# A minibinder against a bacterial polymerase beta nucleotidyltransferase domain protein

The target was a bacterial protein containing a polymerase beta nucleotidyltransferase domain; the sequence used may represent a single domain of it.

Target sequence: MRFLSTFEPITHLTLNTALKRGQRLQSFFRKQRVDLVFLHGSLAKDALKPLSDVDIAVLFTTDDYDYKKISEISSKLSKVLNREDIDLAILNHASPLLWMQILCNSKILYCRSQKALKQFRLRAIQKYLATKHLRDTFHHYMEESILRG

The site lay mostly on helices in the C-terminal part of that sequence, and mixed nonpolar patches with charged and polar side chains. The binder was a 74-residue minibinder that faced it with two helices.

Starting design: MTNKEGALEFMKGGNKLIDKYFNREDISKEKKRSMLKSIYPVLEALSDVEDDEEIDKKAKKLKEKIKERMKELN

All structures and binding effects here were computational predictions, with no experimental measurement behind them. At each step a script made one or two replacements in the incumbent, the best design so far, and the variant was compared with that incumbent.

## Step 1: E9N

Replacing E9 with asparagine, in helix 1 of the binder, reduced predicted binding. The glutamate had formed salt bridges with target K132 and R135, which a shorter, neutral amide cannot make. The variant could not be placed reliably on the target, so lost charge pairing was only a plausible cause. The starting design remained the incumbent.

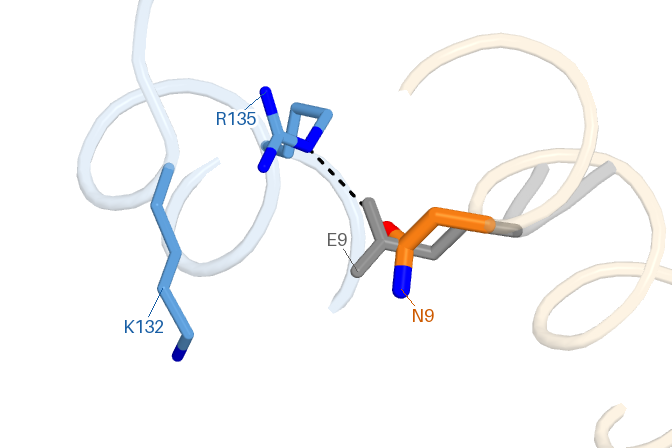
E9N beside target K132 and R135, with the old side chain in gray, the new one in orange and target residues in blue. Here and below, any dashes link polar atoms that lie close in one sampled model; the description keeps to bonds found in a majority of the models.

## Step 2: Y21R

Predicted binding was reduced by Y21R, also in helix 1, and the tyrosine stayed. It had hydrogen-bonded to target E143 while lying against E143, I146 and L147. Arginine could in principle pair with the glutamate, but is probably a poor substitute for a ring against nonpolar side chains. The modelled complex was too uncertain to confirm this.

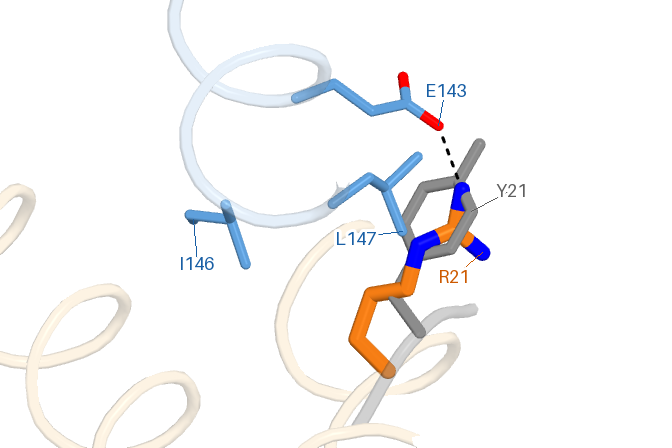
Y21R with target E143, I146 and L147.

## Step 3: K20F

K20F reduced predicted binding and was dropped. The binder's lysine, in helix 1, had made a salt bridge with target E143. Phenylalanine offers a carboxylate neither charge nor a hydrogen-bond donor, which may account for the result, although again no trustworthy binding arrangement emerged.

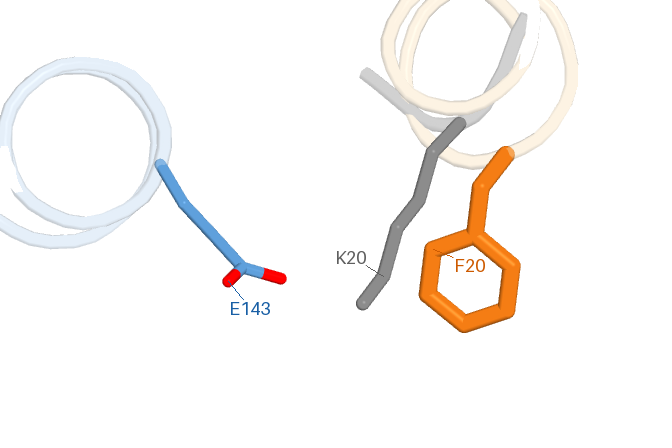
K20F with target E143.

## Step 4: K31L and L46F

With K31L and L46F together in helix 2, predicted binding was essentially unchanged. The leucine at 31 rested on target G149 as the lysine had. At 46, phenylalanine turned a glancing contact with target I125 into firmer packing, and binder V42 reached target M100. The extra nonpolar contact brought no net benefit, and neither replacement was kept.

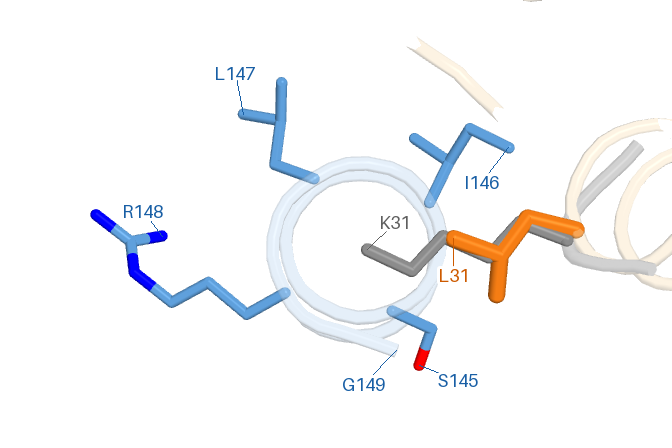
K31L near the target's terminal stretch, S145 to G149.

## Step 5: G6A

G6A, in helix 1, greatly improved predicted binding and gave a new incumbent. Glycine had only grazed target L129, whereas alanine sat against both L129 and R135. The added methyl probably filled a gap, and alanine also favors a helix more than glycine does. Binder V42 gained contact with target M100. The improvement came even though binder M1 left R135, E9 lost its bridge to K132, and K31 left G149.

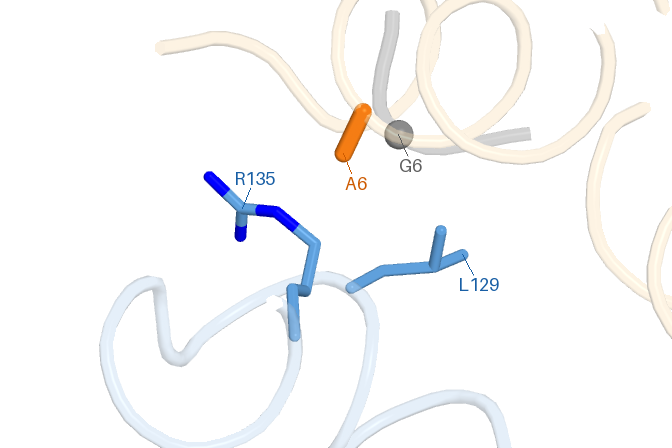
G6A with target L129 and R135.

## Step 6: V49I

A large reduction in predicted binding followed V49I in helix 2, so it was discarded. Isoleucine kept the valine's contacts with target L122 and I125 and added Q126, while binder P41 came away from target L103. The bulkier beta-branched side chain may have shifted the helix, but the contacts did not clearly explain so large a loss.

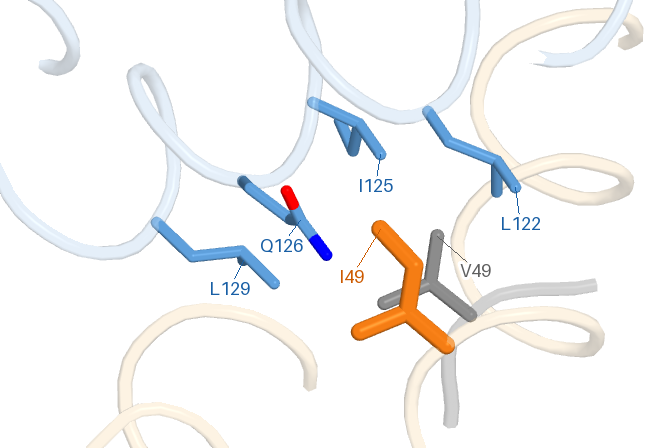
V49I with target L122, I125, Q126 and L129.

## Step 7: V49Y

V49Y improved predicted binding and was carried forward alongside A6. Tyrosine retained target L122 and I125 and extended to Q126 and L129, with no losses elsewhere. Since isoleucine had fared badly, added bulk alone was not the explanation. A flat ring, held further from the backbone, apparently suited this stretch of the target better than a larger branched group.

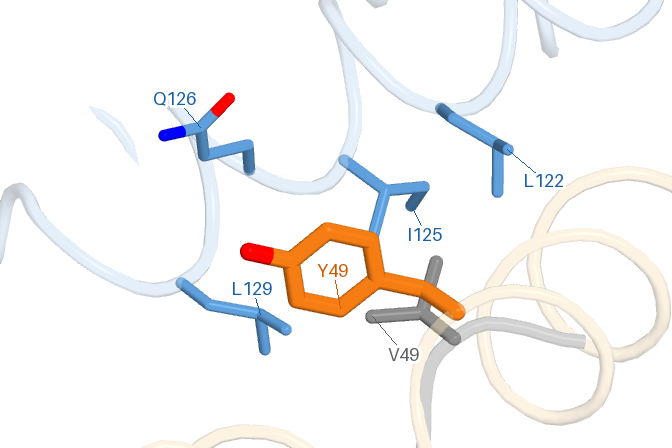
V49Y with target L122, I125, Q126 and L129.

## Step 8: D48N

D48N left predicted binding about the same, and the incumbent stood. Both aspartate and asparagine at this helix 2 position merely brushed target L122. The charge seemed to matter little this far toward the edge of the interface.

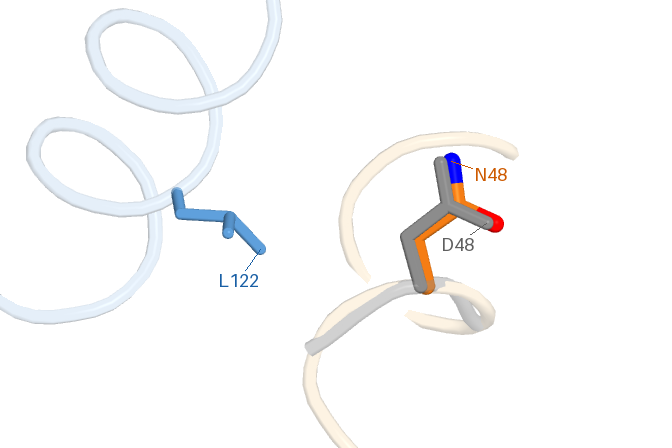
D48N with target L122.

## Step 9: A6L

Predicted binding was reduced when binder A6 became leucine, and alanine was retained. Leucine met the same target residues, L129 and R135. Binder F10 gained packing on F138 and H139 and a backbone hydrogen bond to H139, but E9 lost its bridge to R135, S38 left C104, and V42 left F138. The branched side chain may have fitted awkwardly enough to reseat the binder.

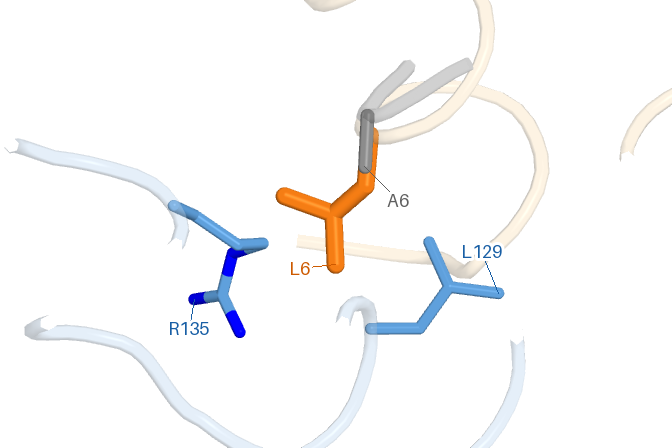
A6L with target L129 and R135.

## Step 10: E9R and R24K

The pair E9R and R24K reduced predicted binding and was not adopted. Position 9 gave up its salt bridge with target R135 and found no lasting partner, while position 24, in the binder's loop, lost a faint contact with target L147. Reversing the charge beside R135 was the likelier cause, in line with E9N, though the two replacements were not tested separately.

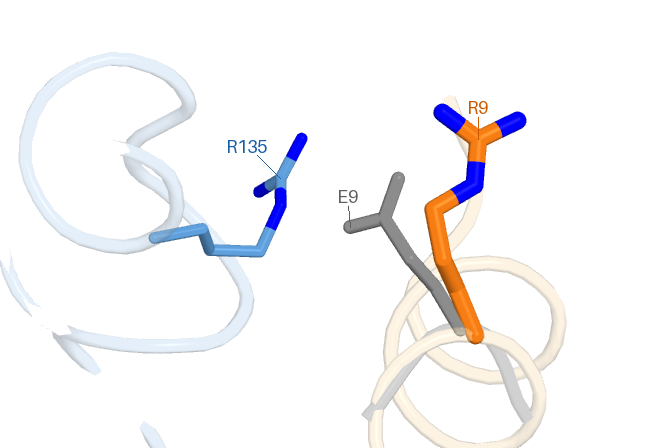
E9R with target R135.

## Step 11: K20Q

K20Q was also set aside, having reduced predicted binding. The salt bridge to target E143 dwindled to a marginal contact. Glutamine is polar and fairly long, so its result, taken with that of phenylalanine, suggested that position 20 needed the positive charge itself.

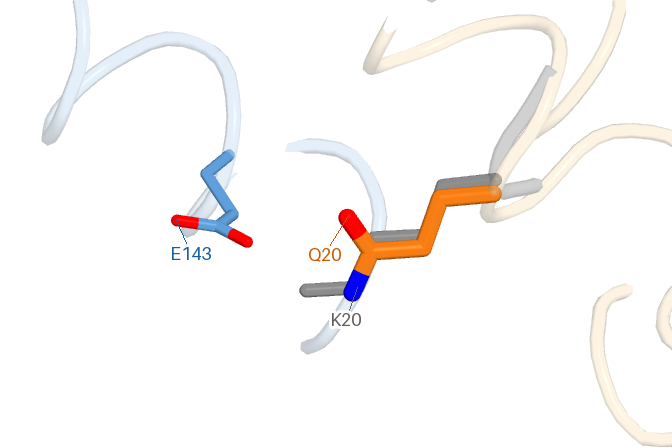
K20Q with target E143.

## Step 12: I27E

I27E, in the loop between the binder's helices, sharply reduced predicted binding. Isoleucine had packed against target I146, which glutamate scarcely reached. Putting a carboxylate in place of a nonpolar partner probably left that patch poorly covered. Renewed contact between binder K31 and target G149 did not compensate, and I27 stayed.

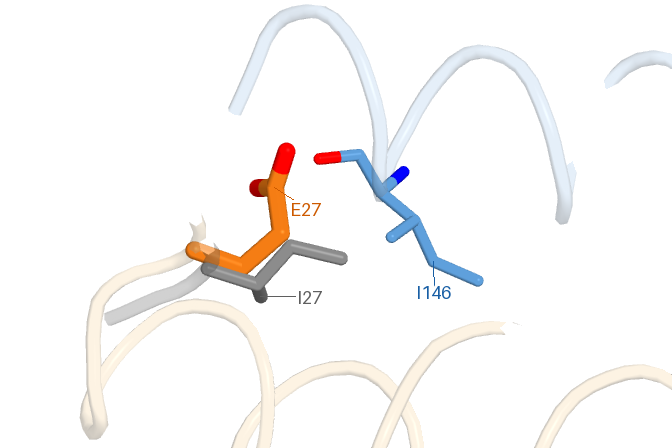
I27E with target I146.

## Step 13: A6K and K32R

Predicted binding improved with A6K and K32R, and this variant became the incumbent. K6 kept contact with target L129 and R135 and added a hydrogen bond to the L129 backbone, despite lying near the like charge of R135. Its slender, flexible chain may have fitted where leucine's branch did not. In helix 2, position 32 went from grazing target I146 to having no stable contact.

Binder F10 gained packing on F138 and H139 and a backbone hydrogen bond to H139. Meanwhile E9 lost its bridge to R135, V42 left F138, and A45 left L103. K6 looked the likelier contributor, but no variant isolated it, and both replacements were carried forward.

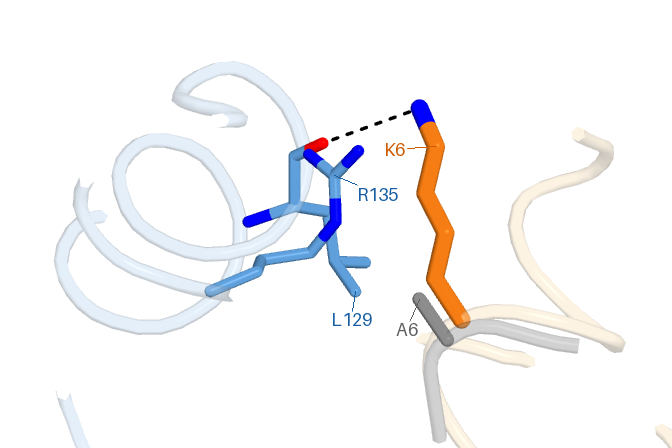
A6K with target L129 and R135.

## Step 14: R24E and P41R

Together, R24E and P41R strongly reduced predicted binding, and both were dropped. E24 lost the arginine's slight contact with target L147. In helix 2, P41 had rested on target L103; arginine instead lay against C104 and hydrogen-bonded to the backbone of C104 and S106, close to the positive K107. Binder S38 gained a hydrogen bond to the C104 backbone, but V42 left L103. Uncovering L103 and crowding like charges may have outweighed the new bonds, although R24E could have contributed.

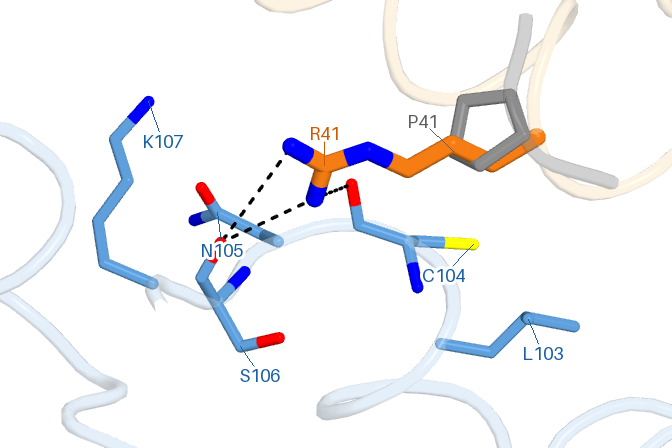
P41R with target L103, C104, N105, S106 and K107.

## Step 15: A45L

A45L, in helix 2, reduced predicted binding by a wide margin, so alanine stayed. Leucine added target L103 and R121 to the existing contact with I125, and binder L46 reached Y128 and L129. On helix 1, however, F10 lost its packing on H139, and both F10 and G14 lost their backbone hydrogen bonds to it. The larger side chain probably acted as a wedge, gaining contact locally while displacing the other helix.

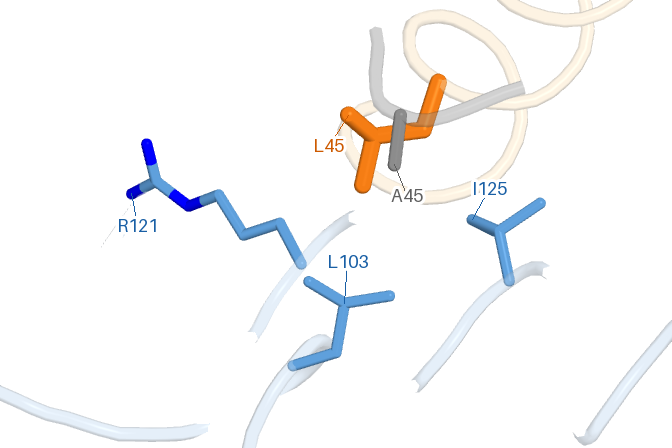
A45L with target L103, R121 and I125.

## Step 16: G13L

There was no appreciable change in predicted binding with G13L in helix 1, and it was not kept. Leucine packed against target H139, which glycine had hardly touched. Binder F10 lost its contacts with F138 and H139 and moved onto M142, while L17 gained I146 and V42 regained F138. The gains and losses appeared to cancel.

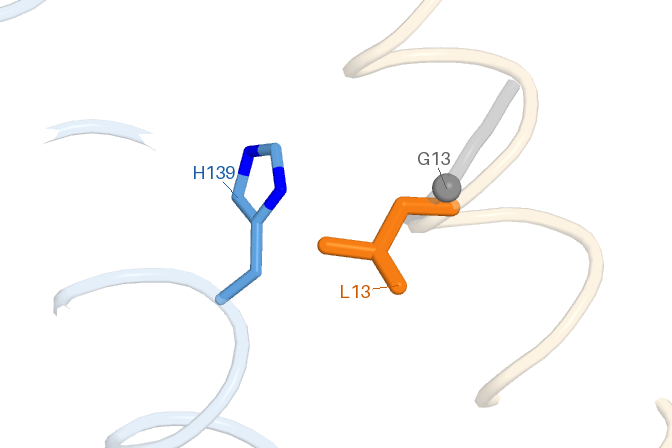
G13L with target H139.

## Step 17: P41A

Predicted binding was much reduced by P41A, leaving the incumbent in place. Alanine only skimmed target L103 and C104, where proline had sat firmly on L103. Binder A45 picked up L103, but F10 lost Y128 and H139. Proline often destabilizes helices, yet here its ring, and perhaps the helix shape it imposed, seemed to help seat the binder. That reading also fitted the variant containing P41R.

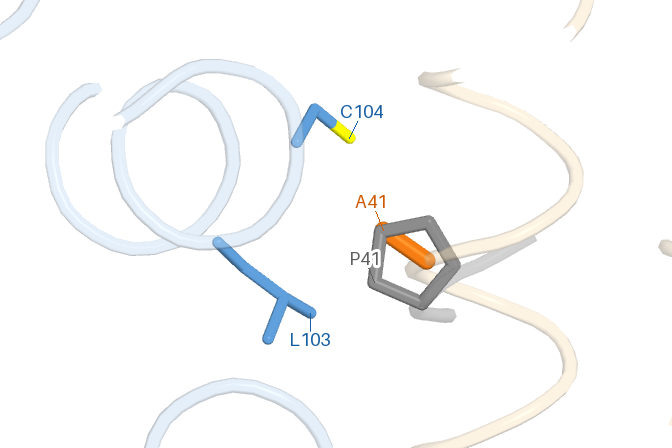
P41A with target L103 and C104.

## Step 18: F10I

F10I caused a large reduction in predicted binding and was rejected. In helix 1, phenylalanine had spanned target Y128, F138 and H139, with a backbone hydrogen bond to H139. Isoleucine reached only Y128 and R135. Binder N3 lost contact with L129 and K6 lost its hydrogen bond there, while I27 and K31 made new contacts around I146 and L147. A shorter aliphatic group apparently could not fill this aromatic pocket.

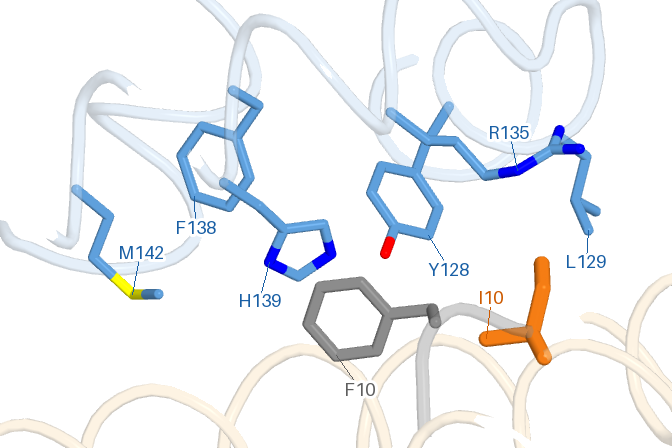
F10I with target Y128, L129, R135, F138, H139 and M142.

## Step 19: F10W

Tryptophan at binder position 10 likewise reduced predicted binding greatly, and F10 was retained. It packed on and hydrogen-bonded to target Y128 but lost F138 and H139. Binder G14 lost its hydrogen bond to H139 and L17 left M142 and E143, while I27, K31 and M35 gained contacts with L147. Aromatic character alone was evidently not enough; the larger ring system probably pushed helix 1 out of position.

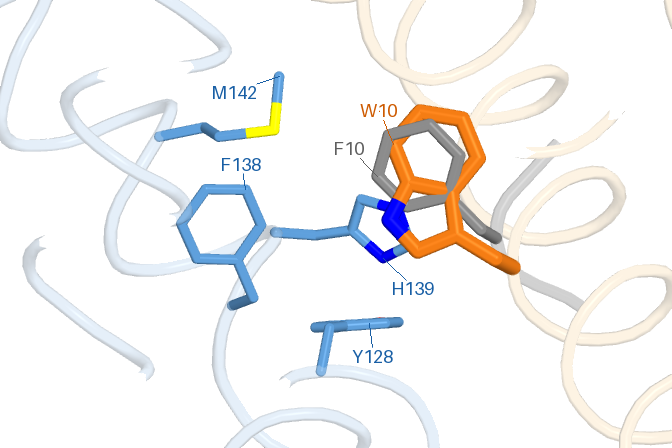
F10W with target Y128, F138, H139 and M142.

## The final design

The best design overall came from step 13. It differed from the start by G6K (reached through alanine), K32R and V49Y, and its predicted binding was greatly improved, with a confidently modelled interface.

Final sequence: MTNKEKALEFMKGGNKLIDKYFNREDISKEKRRSMLKSIYPVLEALSDYEDDEEIDKKAKKLKEKIKERMKELN

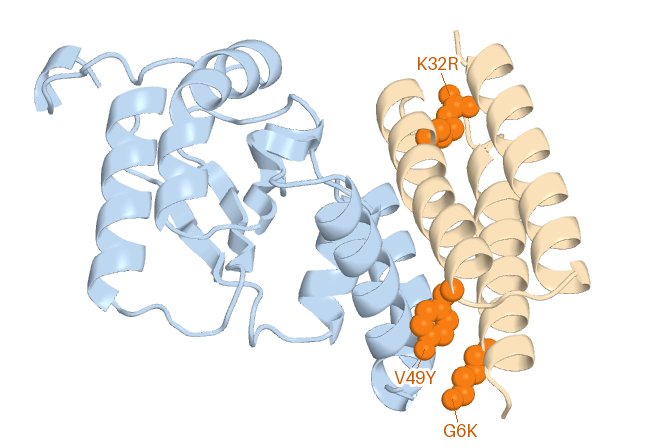
The final complex, with the target in pale blue, the binder in pale orange and side chains that differ from the start as orange spheres.

## What the target wanted from a binder

On helix 1, the predictions favored phenylalanine at 10, among target Y128, F138 and H139, over both a smaller and a larger side chain. At 6, beside target L129 and R135, they favored alanine over glycine or leucine, and the best design had lysine there together with R32. Target E143 was best served by a positive charge at 20 and tyrosine at 21, with binder L17 packed nearby. Glutamate remained the preferred residue at 9, although its salt bridges were absent from the final model.

In the loop and helix 2, the predictions favored nonpolar I27 against target I146, proline at 41 against L103, a small residue at 45 against I125, and tyrosine at 49 across L122, I125, Q126 and L129. The replacements tried at 13 and 48, and jointly at 31 and 46, made little difference.

The changes they disfavored were removing the charge at 20, placing an acid at 27, replacing P41, enlarging A45 and putting isoleucine at 49. Extra local contacts were a poor guide on their own, since several variants gained them while loosening the binder elsewhere and had reduced predicted binding.